# Mutations at a nanobody interface with a BON domain protein

The target is a BON domain-containing protein from *Catenulispora subtropica*.

Target sequence: LFTRPDAEIRTEILDDVLLRTLWIDPREMDVSVADGVVRMRGTVEARSVAELVERVVRVTDGVVDVVNELGYERDDTGDKPSPGPLHGVFGHRRPPGV

Starting nanobody, numbered sequentially along the chain: QVQLVESGGGLVQTGDSLRLSCAASGRQSGIIRLGWFRQAPGKERELVAAIYVYSDKTYYADFAKGRFTISRDNAKNMLYLRMSSLKPEDTAVYYCAALGLDVSSSDFSLQHYWGQGTQVTVSS

Computed backbone of the complex, before any changes:
């Protein structure tokens, strides 16, 4: 029975998850893996990105758990005024019929 | 819903420069990254360069640093890749790409959008 090496998990997170899938420069994030537990620190541009990184990392082969310590420059999630988005006054939504 | 159309590819010689263009149309809300990928025969598609939509921060793969420049014109919905000092190893199909993240609901959705690709061939 093979246990996936932590270094191999880390390389996949940096190359495939961050760079290839999410187009995030891996040098801007501190990623460590110990016994399959992934710890992430750094700052991304938005809360949605920080949350998405965790979701994708969590389903990576060999990952046991994720400790998400990412910060973000903007909260583009649950603080949105109802019913509009956070961008600008009354930002864009999909027009009816498109 | 974003449509991407590349142009500017062709056959050039080692040391030449070439500028790729990408016209974007359609719904662009939620796009957080724009980028260029390339794929050589028998190889996997690889990221060449990316630009963050909100900040204009850029990323370049190591093979591209110092030789390639990504830029955009928001008024014209254009993305560009200027390539200089081209080498035979740069021969590939180059794809314009966009990364969309929809946060309008409690479940986020991630979408990759791709152009059709444009061939760049660099001869000796």
């Amino acid at each position: 029975l093979f246990t996936r090496p932590d270094a191999e998990i880390r390389t996949e997170i940096l190359d495939d998850v961050l760079l290839r899938t999410l187009w995030i420069d891996p040098r801007e994030m501190d990623v460590s893996v110990a016994d399959g537990v992934v710890r992430m620190r750094g700052t991304v541009e938005a809360r949605s990105v920080a949350e998405l990184v965790e979701r994708v990392v969590r389903v990576t082969d060999g990952v046991v758990d994720v400790v998400n310590e990412l910060g973000y420059e903007r909260d583009d999630t649950g603080d949105k005024p109802s019913p509009g988005p956070l961008h600008g006054v009354f930002g864009h939504r999909r027009p009816p019929g498109v | 819903q974003v449509q991407l159309v590349e142009s500017g590819g062709g056959l050039v010689q080692t040391g030449d420069s070439l500028r790729l263009s990408c016209a974007a149309s359609g719904r662009q809300s939620g796009i957080i990254r724009l980028g260029w990928f390339r794929q050589a025969p028998g190889k996997e598609r690889e990221l060449v360069a990316a630009i963050y939509v909100y900040s204009d921060k850029t990323y370049y793969a190591d093979f591209a640093k110092g030789r390639f420049t990504i830029s955009r014109d928001n008024a014209k919905n254009m993305l560009y890749l200027r390539m200089s000092s081209l080498k035979p190893e740069d021969t590939a199909v180059y794809y314009c790409a966009a990364l969309g993240l929809d946060v309008s609901s409690s479940d986020f959705s991630l979408q990759h959008y791709w152009g059709q690709g444009t061939q760049v061939t660099v001869s000796s």

All structures and effects on binding described here are computed estimates, and none has been tested by experiment.

## The binding loops and the surface around target W23

The first mutation, L110T in CDR3, gives a predicted loss of affinity relative to the starting nanobody, which remains the parent. Binder L110 rests against target L22 and L52, whereas threonine reaches only L52 and the pose shifts. A short, polar side chain probably covers this hydrophobic patch less well.

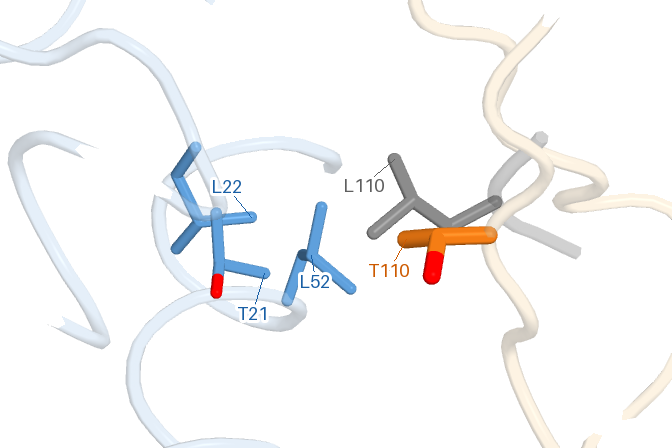
Binder L110T beside target T21, L22 and L52, with the old side chain in gray, the new one in orange and target residues in blue. In every panel, a dashed line is a polar contact in that particular model; the text counts only contacts that most of the models share.

I32K in CDR1 is also expected to hurt. The isoleucine only grazes target E45 and V49, while the lysine forms a salt bridge with target D76. A new charge pair need not be a net benefit, since it may not repay the cost of stripping water from the charges or of losing the isoleucine's shape.

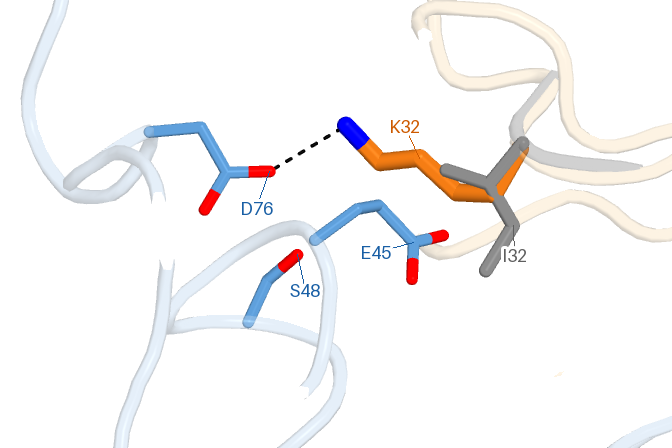
Binder I32K with target E45, S48 and D76, the parent overlaid on the mutant pose.

With F108Y in CDR3, predicted affinity is essentially unchanged, and the mutation is not retained. Both rings lie against target S48, E51 and R55. The tyrosine adds a hydrogen bond to E51 but gives up contact with target T77, and these changes may offset each other.

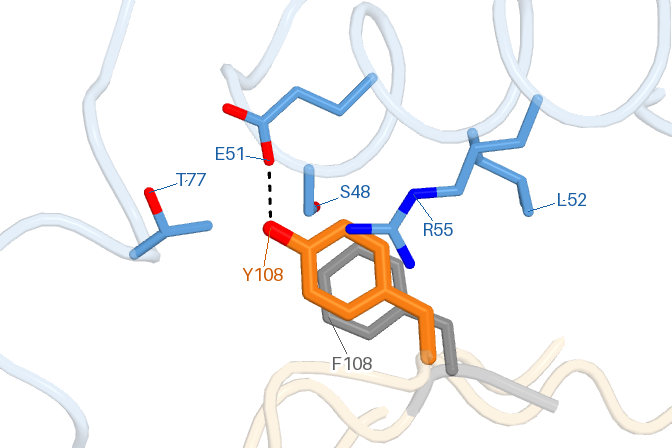
Binder F108Y among target S48, E51, L52, R55 and T77.

The CDR1 mutant R27S is about as likely to bind as the parent, by the model, and is set aside. Although the pose moves, neither arginine nor serine makes a lasting contact with the target, which suggests that this charge contributes little.

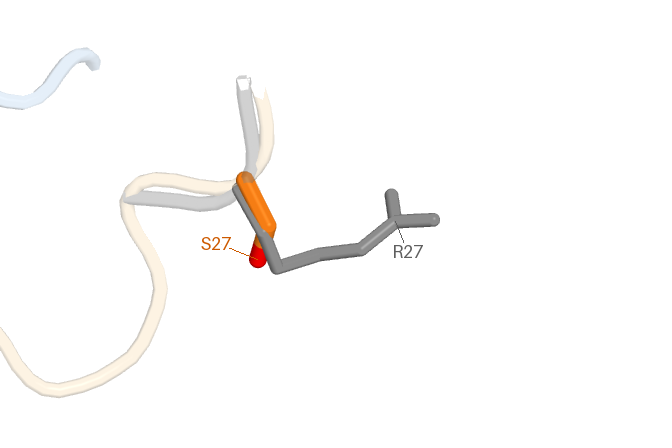
Binder R27S, with the parent overlaid on the mutant pose and no target residue near enough to draw.

Predicted affinity falls with A97V, at the base of CDR3. Alanine and valine both touch target W23, so the contacts alone do not explain the loss. One possibility is that the space beside the tryptophan ring accommodates a methyl group more easily than a branched side chain.

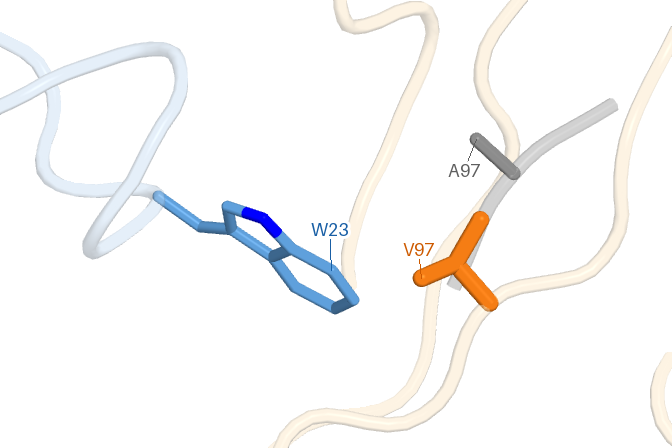
Binder A97V next to target W23.

Y59R in CDR2 is expected to reduce affinity. The tyrosine lies against target L19 and D25, and the arginine leaves both for a salt bridge with target E28. Its neighbors rearrange as well: binder K57 switches its salt bridge from target E28 to E73, binder Y52 gains a hydrogen bond to E28, and binder L47 and A50 lose contact with target W23. The new polar interactions apparently do not make up for the lost hydrophobic packing.

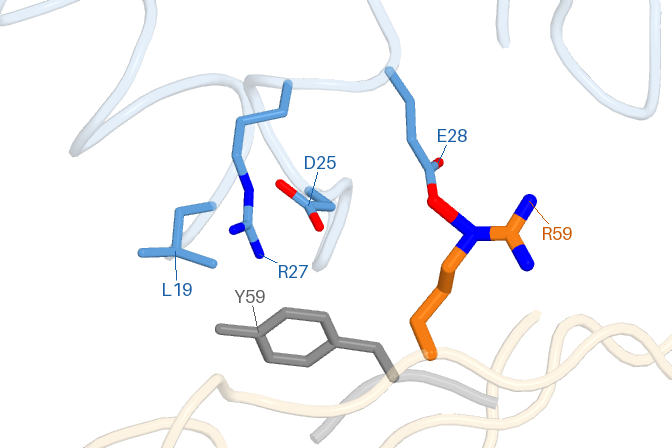
Binder Y59R with target L19, D25, R27 and E28.

## Side chains facing target L22 and L52

L110M brings a predicted gain, and this mutant becomes the parent. In a shifted pose, the methionine keeps the leucine's contact with target L52 and meets target T21 in place of L22. Threonine also lost L22, with the opposite outcome, so that contact is unlikely to be decisive. The comparison instead suggests that a long, flexible, nonpolar side chain suits this patch.

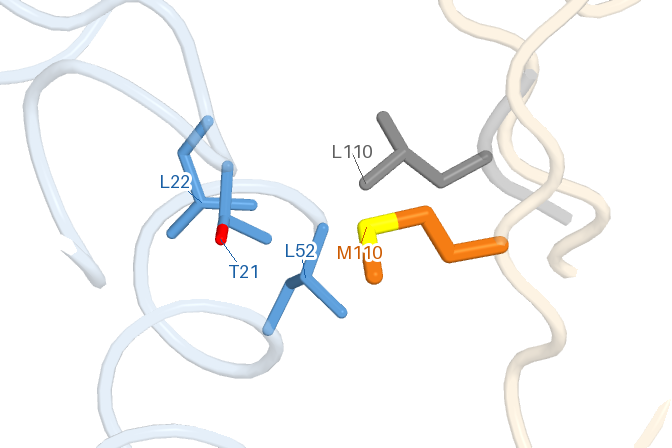
Binder L110M beside target T21, L22 and L52.

On this new parent, the CDR3 mutation L99T causes a large predicted loss. The leucine sits against target L22 and W23, but the mutant cannot be placed reliably on the target, so its contacts are unknown. Shortening the side chain and adding a hydroxyl plausibly removes a hydrophobic anchor.

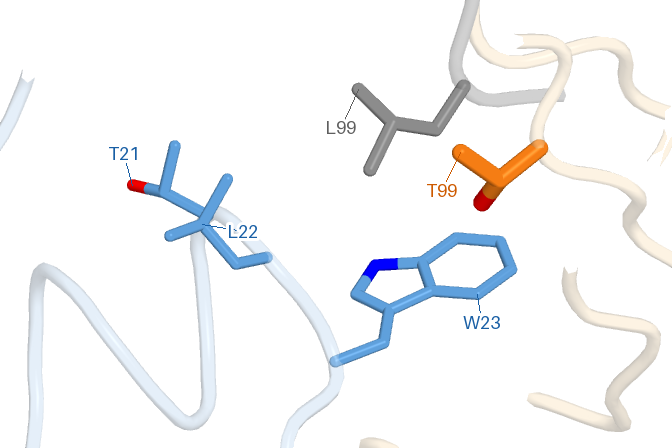
Binder L99T with target T21, L22 and W23.

The CDR1 mutant R33I is far less likely to bind, by the model. The arginine lies along target W23, donates a hydrogen bond to the backbone of target L22 and forms a salt bridge with target E45. Isoleucine preserves only the W23 contact. As the pose shifts, binder A50 loses target W23 and binder H112 loses its packing against target T21, though binder F108 gains a backbone hydrogen bond to target R55. The arginine's charged tip probably helps hold the surrounding interface in register.

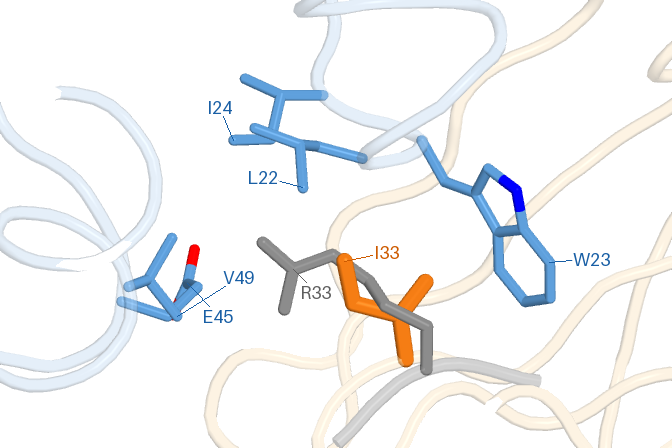
Binder R33I among target L22, W23, I24, E45 and V49.

L101H in CDR3 makes no clear difference to predicted affinity and is not carried forward. Histidine contacts target S48 and L52, just as leucine does. The pose adjusts so that binder A24 meets target V89 and binder M110 meets target V56, while binder F108 leaves target E51. Position 101 thus appears to tolerate a more polar residue of comparable bulk.

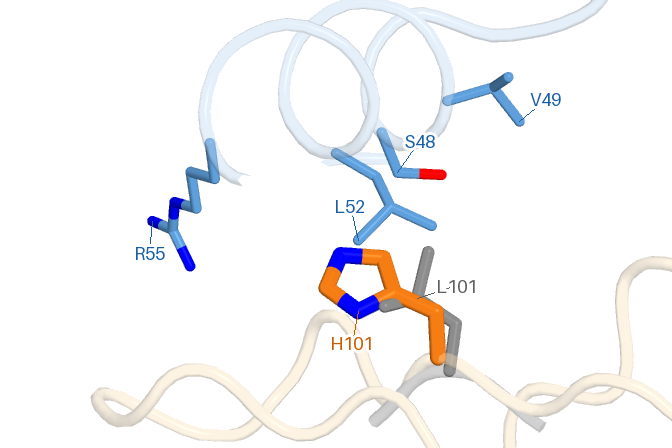
Binder L101H with target S48, V49, L52 and R55.

## CDR1 and CDR2 against the target's loops

Q28Y in CDR1 is expected neither to help nor to hurt, so the parent stands. The glutamine touches target G88 and V89 and hydrogen bonds to the V89 backbone. Tyrosine lacks that bond but lies against target V89 and G91, apparently an even exchange.

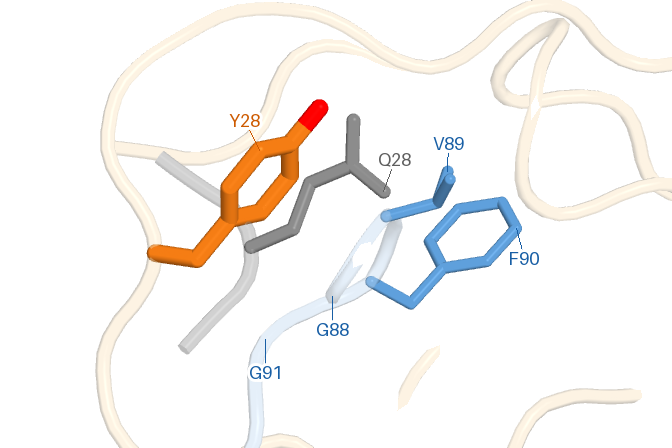
Binder Q28Y alongside target G88, V89, F90 and G91.

Predicted affinity rises with S55N in CDR2, which joins L110M in the parent. The serine has no persistent partner on the target, whereas the asparagine hydrogen bonds to target E73. Its longer amide side chain probably spans a gap that the hydroxyl cannot, although an accompanying shift in pose may also contribute.

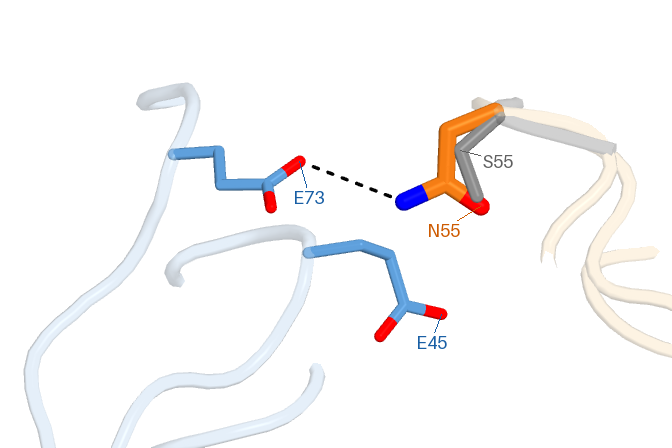
Binder S55N with target E45 and E73, the previous parent overlaid on the mutant pose.

I32V gives a predicted loss against this updated parent. Isoleucine brushes target E45 and V49, and valine retains only the faint contact with E45. Such marginal contacts explain little. Since lysine was also unfavorable here, the isoleucine may serve to shape CDR1 next to binder R33.

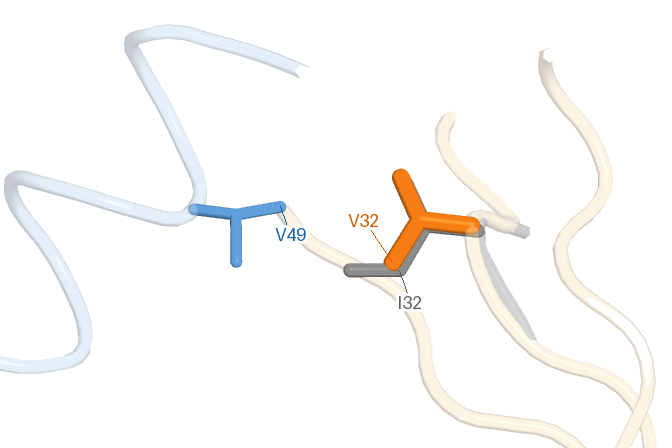
Binder I32V near target V49.

R33V is expected to reduce affinity sharply. Like isoleucine at this position, valine still touches target W23 but can form neither the salt bridge with target E45 nor the hydrogen bond to the target L22 backbone. Binder A50 again loses W23, while binder W114 gains contact with it. Together, the two mutants suggest that hydrophobic contact alone cannot replace the reach and polar bonds of arginine.

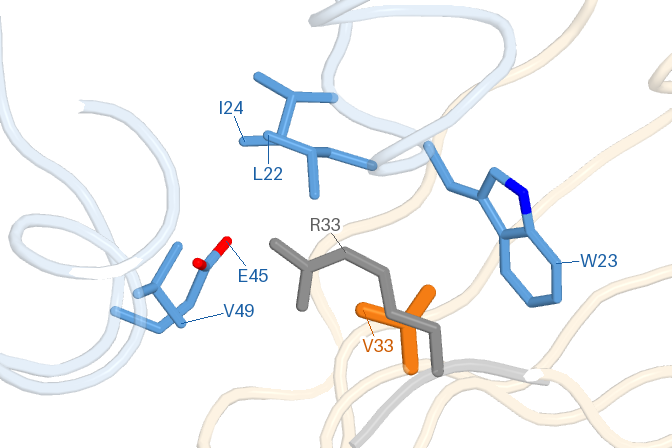
Binder R33V among target L22, W23, I24, E45 and V49.

## CDR3 and the rim of the interface

Repeated on the current parent, F108Y again leaves predicted affinity about level and is not adopted. The tyrosine keeps target S48 and E51 and once more hydrogen bonds to E51, this time exchanging contact with target R55 for T77. In both backgrounds the added bond brings no evident benefit, perhaps because water satisfies these groups about as well.

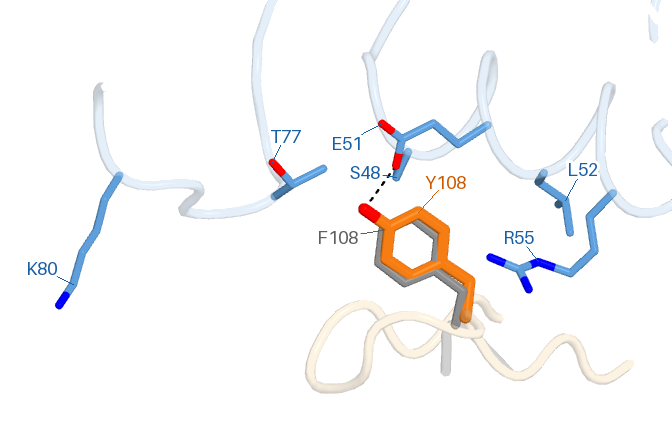
Binder F108Y with target S48, E51, L52, R55, T77 and K80.

S106P in CDR3 is predicted to be neutral, and the serine stays. Its backbone hydrogen bond to target R55 gives way to a glancing contact from proline. Either that bond is worth little, or the stiffer loop compensates for its absence.

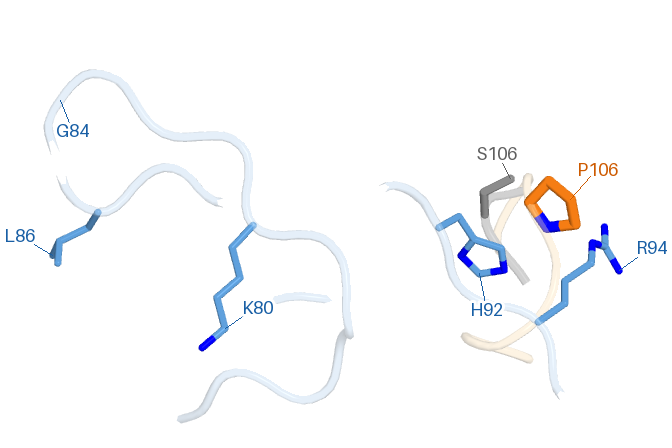
Binder S106P with target K80, G84, L86, H92 and R94.

The neighboring mutation D107E yields neither a predicted gain nor a loss and is also left out. Aspartate touches and hydrogen bonds to target H87, whereas the longer glutamate finds no stable partner. The H87 interaction therefore seems dispensable.

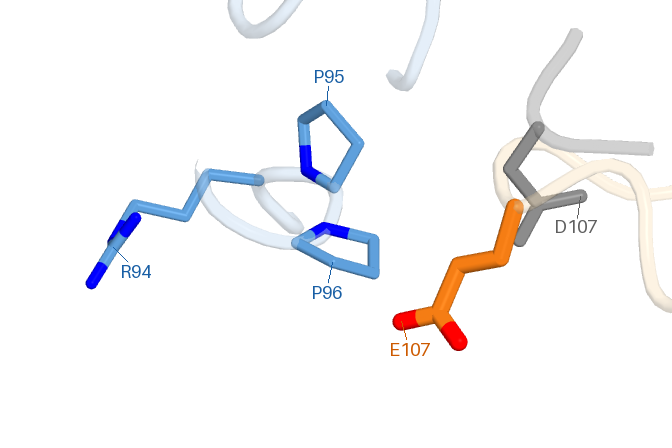
Binder D107E with target R94, P95 and P96, the parent overlaid on the mutant pose.

Predicted affinity holds steady with V103I in CDR3, and the parent keeps its valine. That residue makes a backbone hydrogen bond to target K80, while isoleucine instead rests against target S48 and D76. The added packing may roughly balance the missing bond.

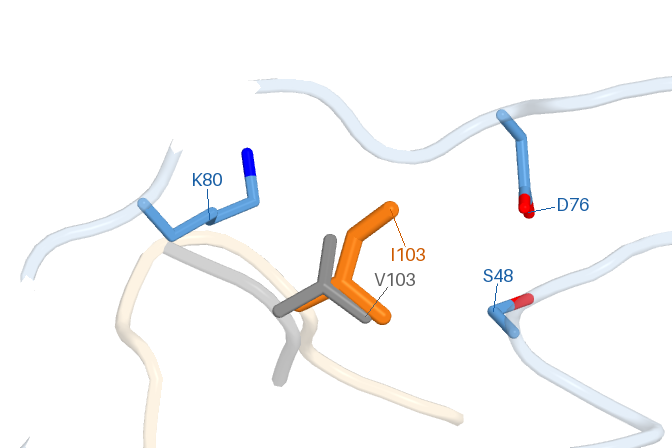
Binder V103I beside target S48, D76 and K80.

D56G in CDR2 has no appreciable effect on modeled binding and is not retained. Neither residue engages the target consistently. Binder Y52 loses its hydrogen bond to the backbone of target W23, apparently at little net cost.

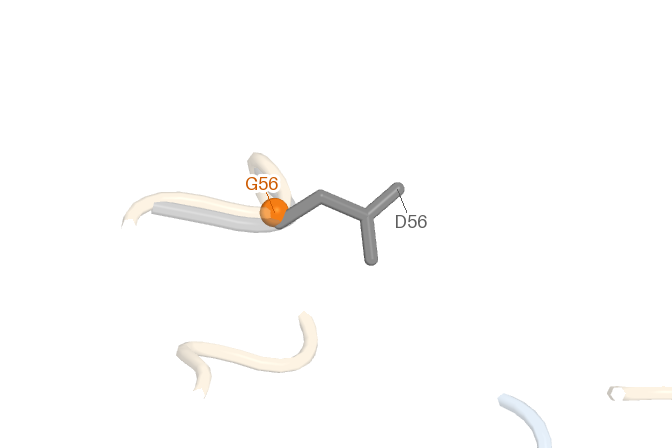
Binder D56G, with the parent overlaid on the mutant pose and no target residue close enough to show.

## The interface as a whole

The best design carries L110M and S55N. By the model, it is far more likely to bind than the starting nanobody, and its interface is predicted with confidence.

Final sequence: QVQLVESGGGLVQTGDSLRLSCAASGRQSGIIRLGWFRQAPGKERELVAAIYVYNDKTYYADFAKGRFTISRDNAKNMLYLRMSSLKPEDTAVYYCAALGLDVSSSDFSMQHYWGQGTQVTVSS

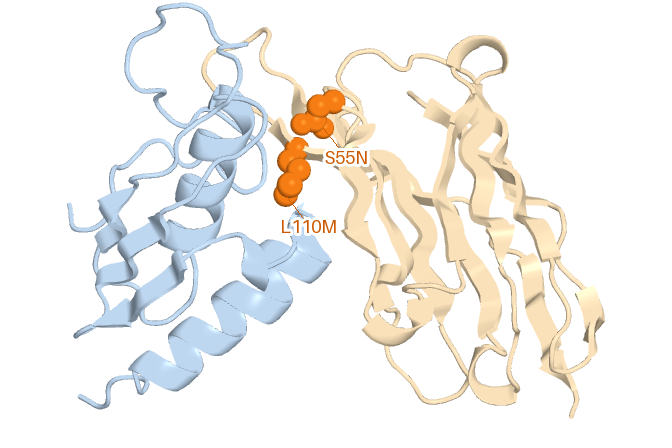
The whole final complex, with the target in pale blue, the binder in pale orange and the side chains introduced by L110M and S55N as orange spheres.

The predictions favor a binder that closely surrounds target W23 and the adjoining L19, T21 and L22. Binder R33, F37, L47, A50, A97, L99 and H112 all contact the tryptophan, although only positions 33, 97 and 99 among them were varied. The strongest preferences are for arginine at 33, which combines packing with bonds to target E45 and the L22 backbone, and for hydrophobic leucine at 99. Around these, the models favor a small alanine at binder position 97, an aromatic tyrosine at 59 and isoleucine at 32. The predicted gains come from a long nonpolar methionine at 110, which in the final complex touches target T21, L52 and F90, and from an asparagine at 55 that reaches target E73.

The substitutions tried at binder positions 27, 28, 56, 101, 103, 106, 107 and 108 make little predicted difference, even where hydrogen bonds appear or vanish. The predictions argue against short polar residues at 99 or 110, branched aliphatic residues at 33, added bulk at 97, and new salt bridges obtained by giving up the isoleucine at 32 or the tyrosine at 59.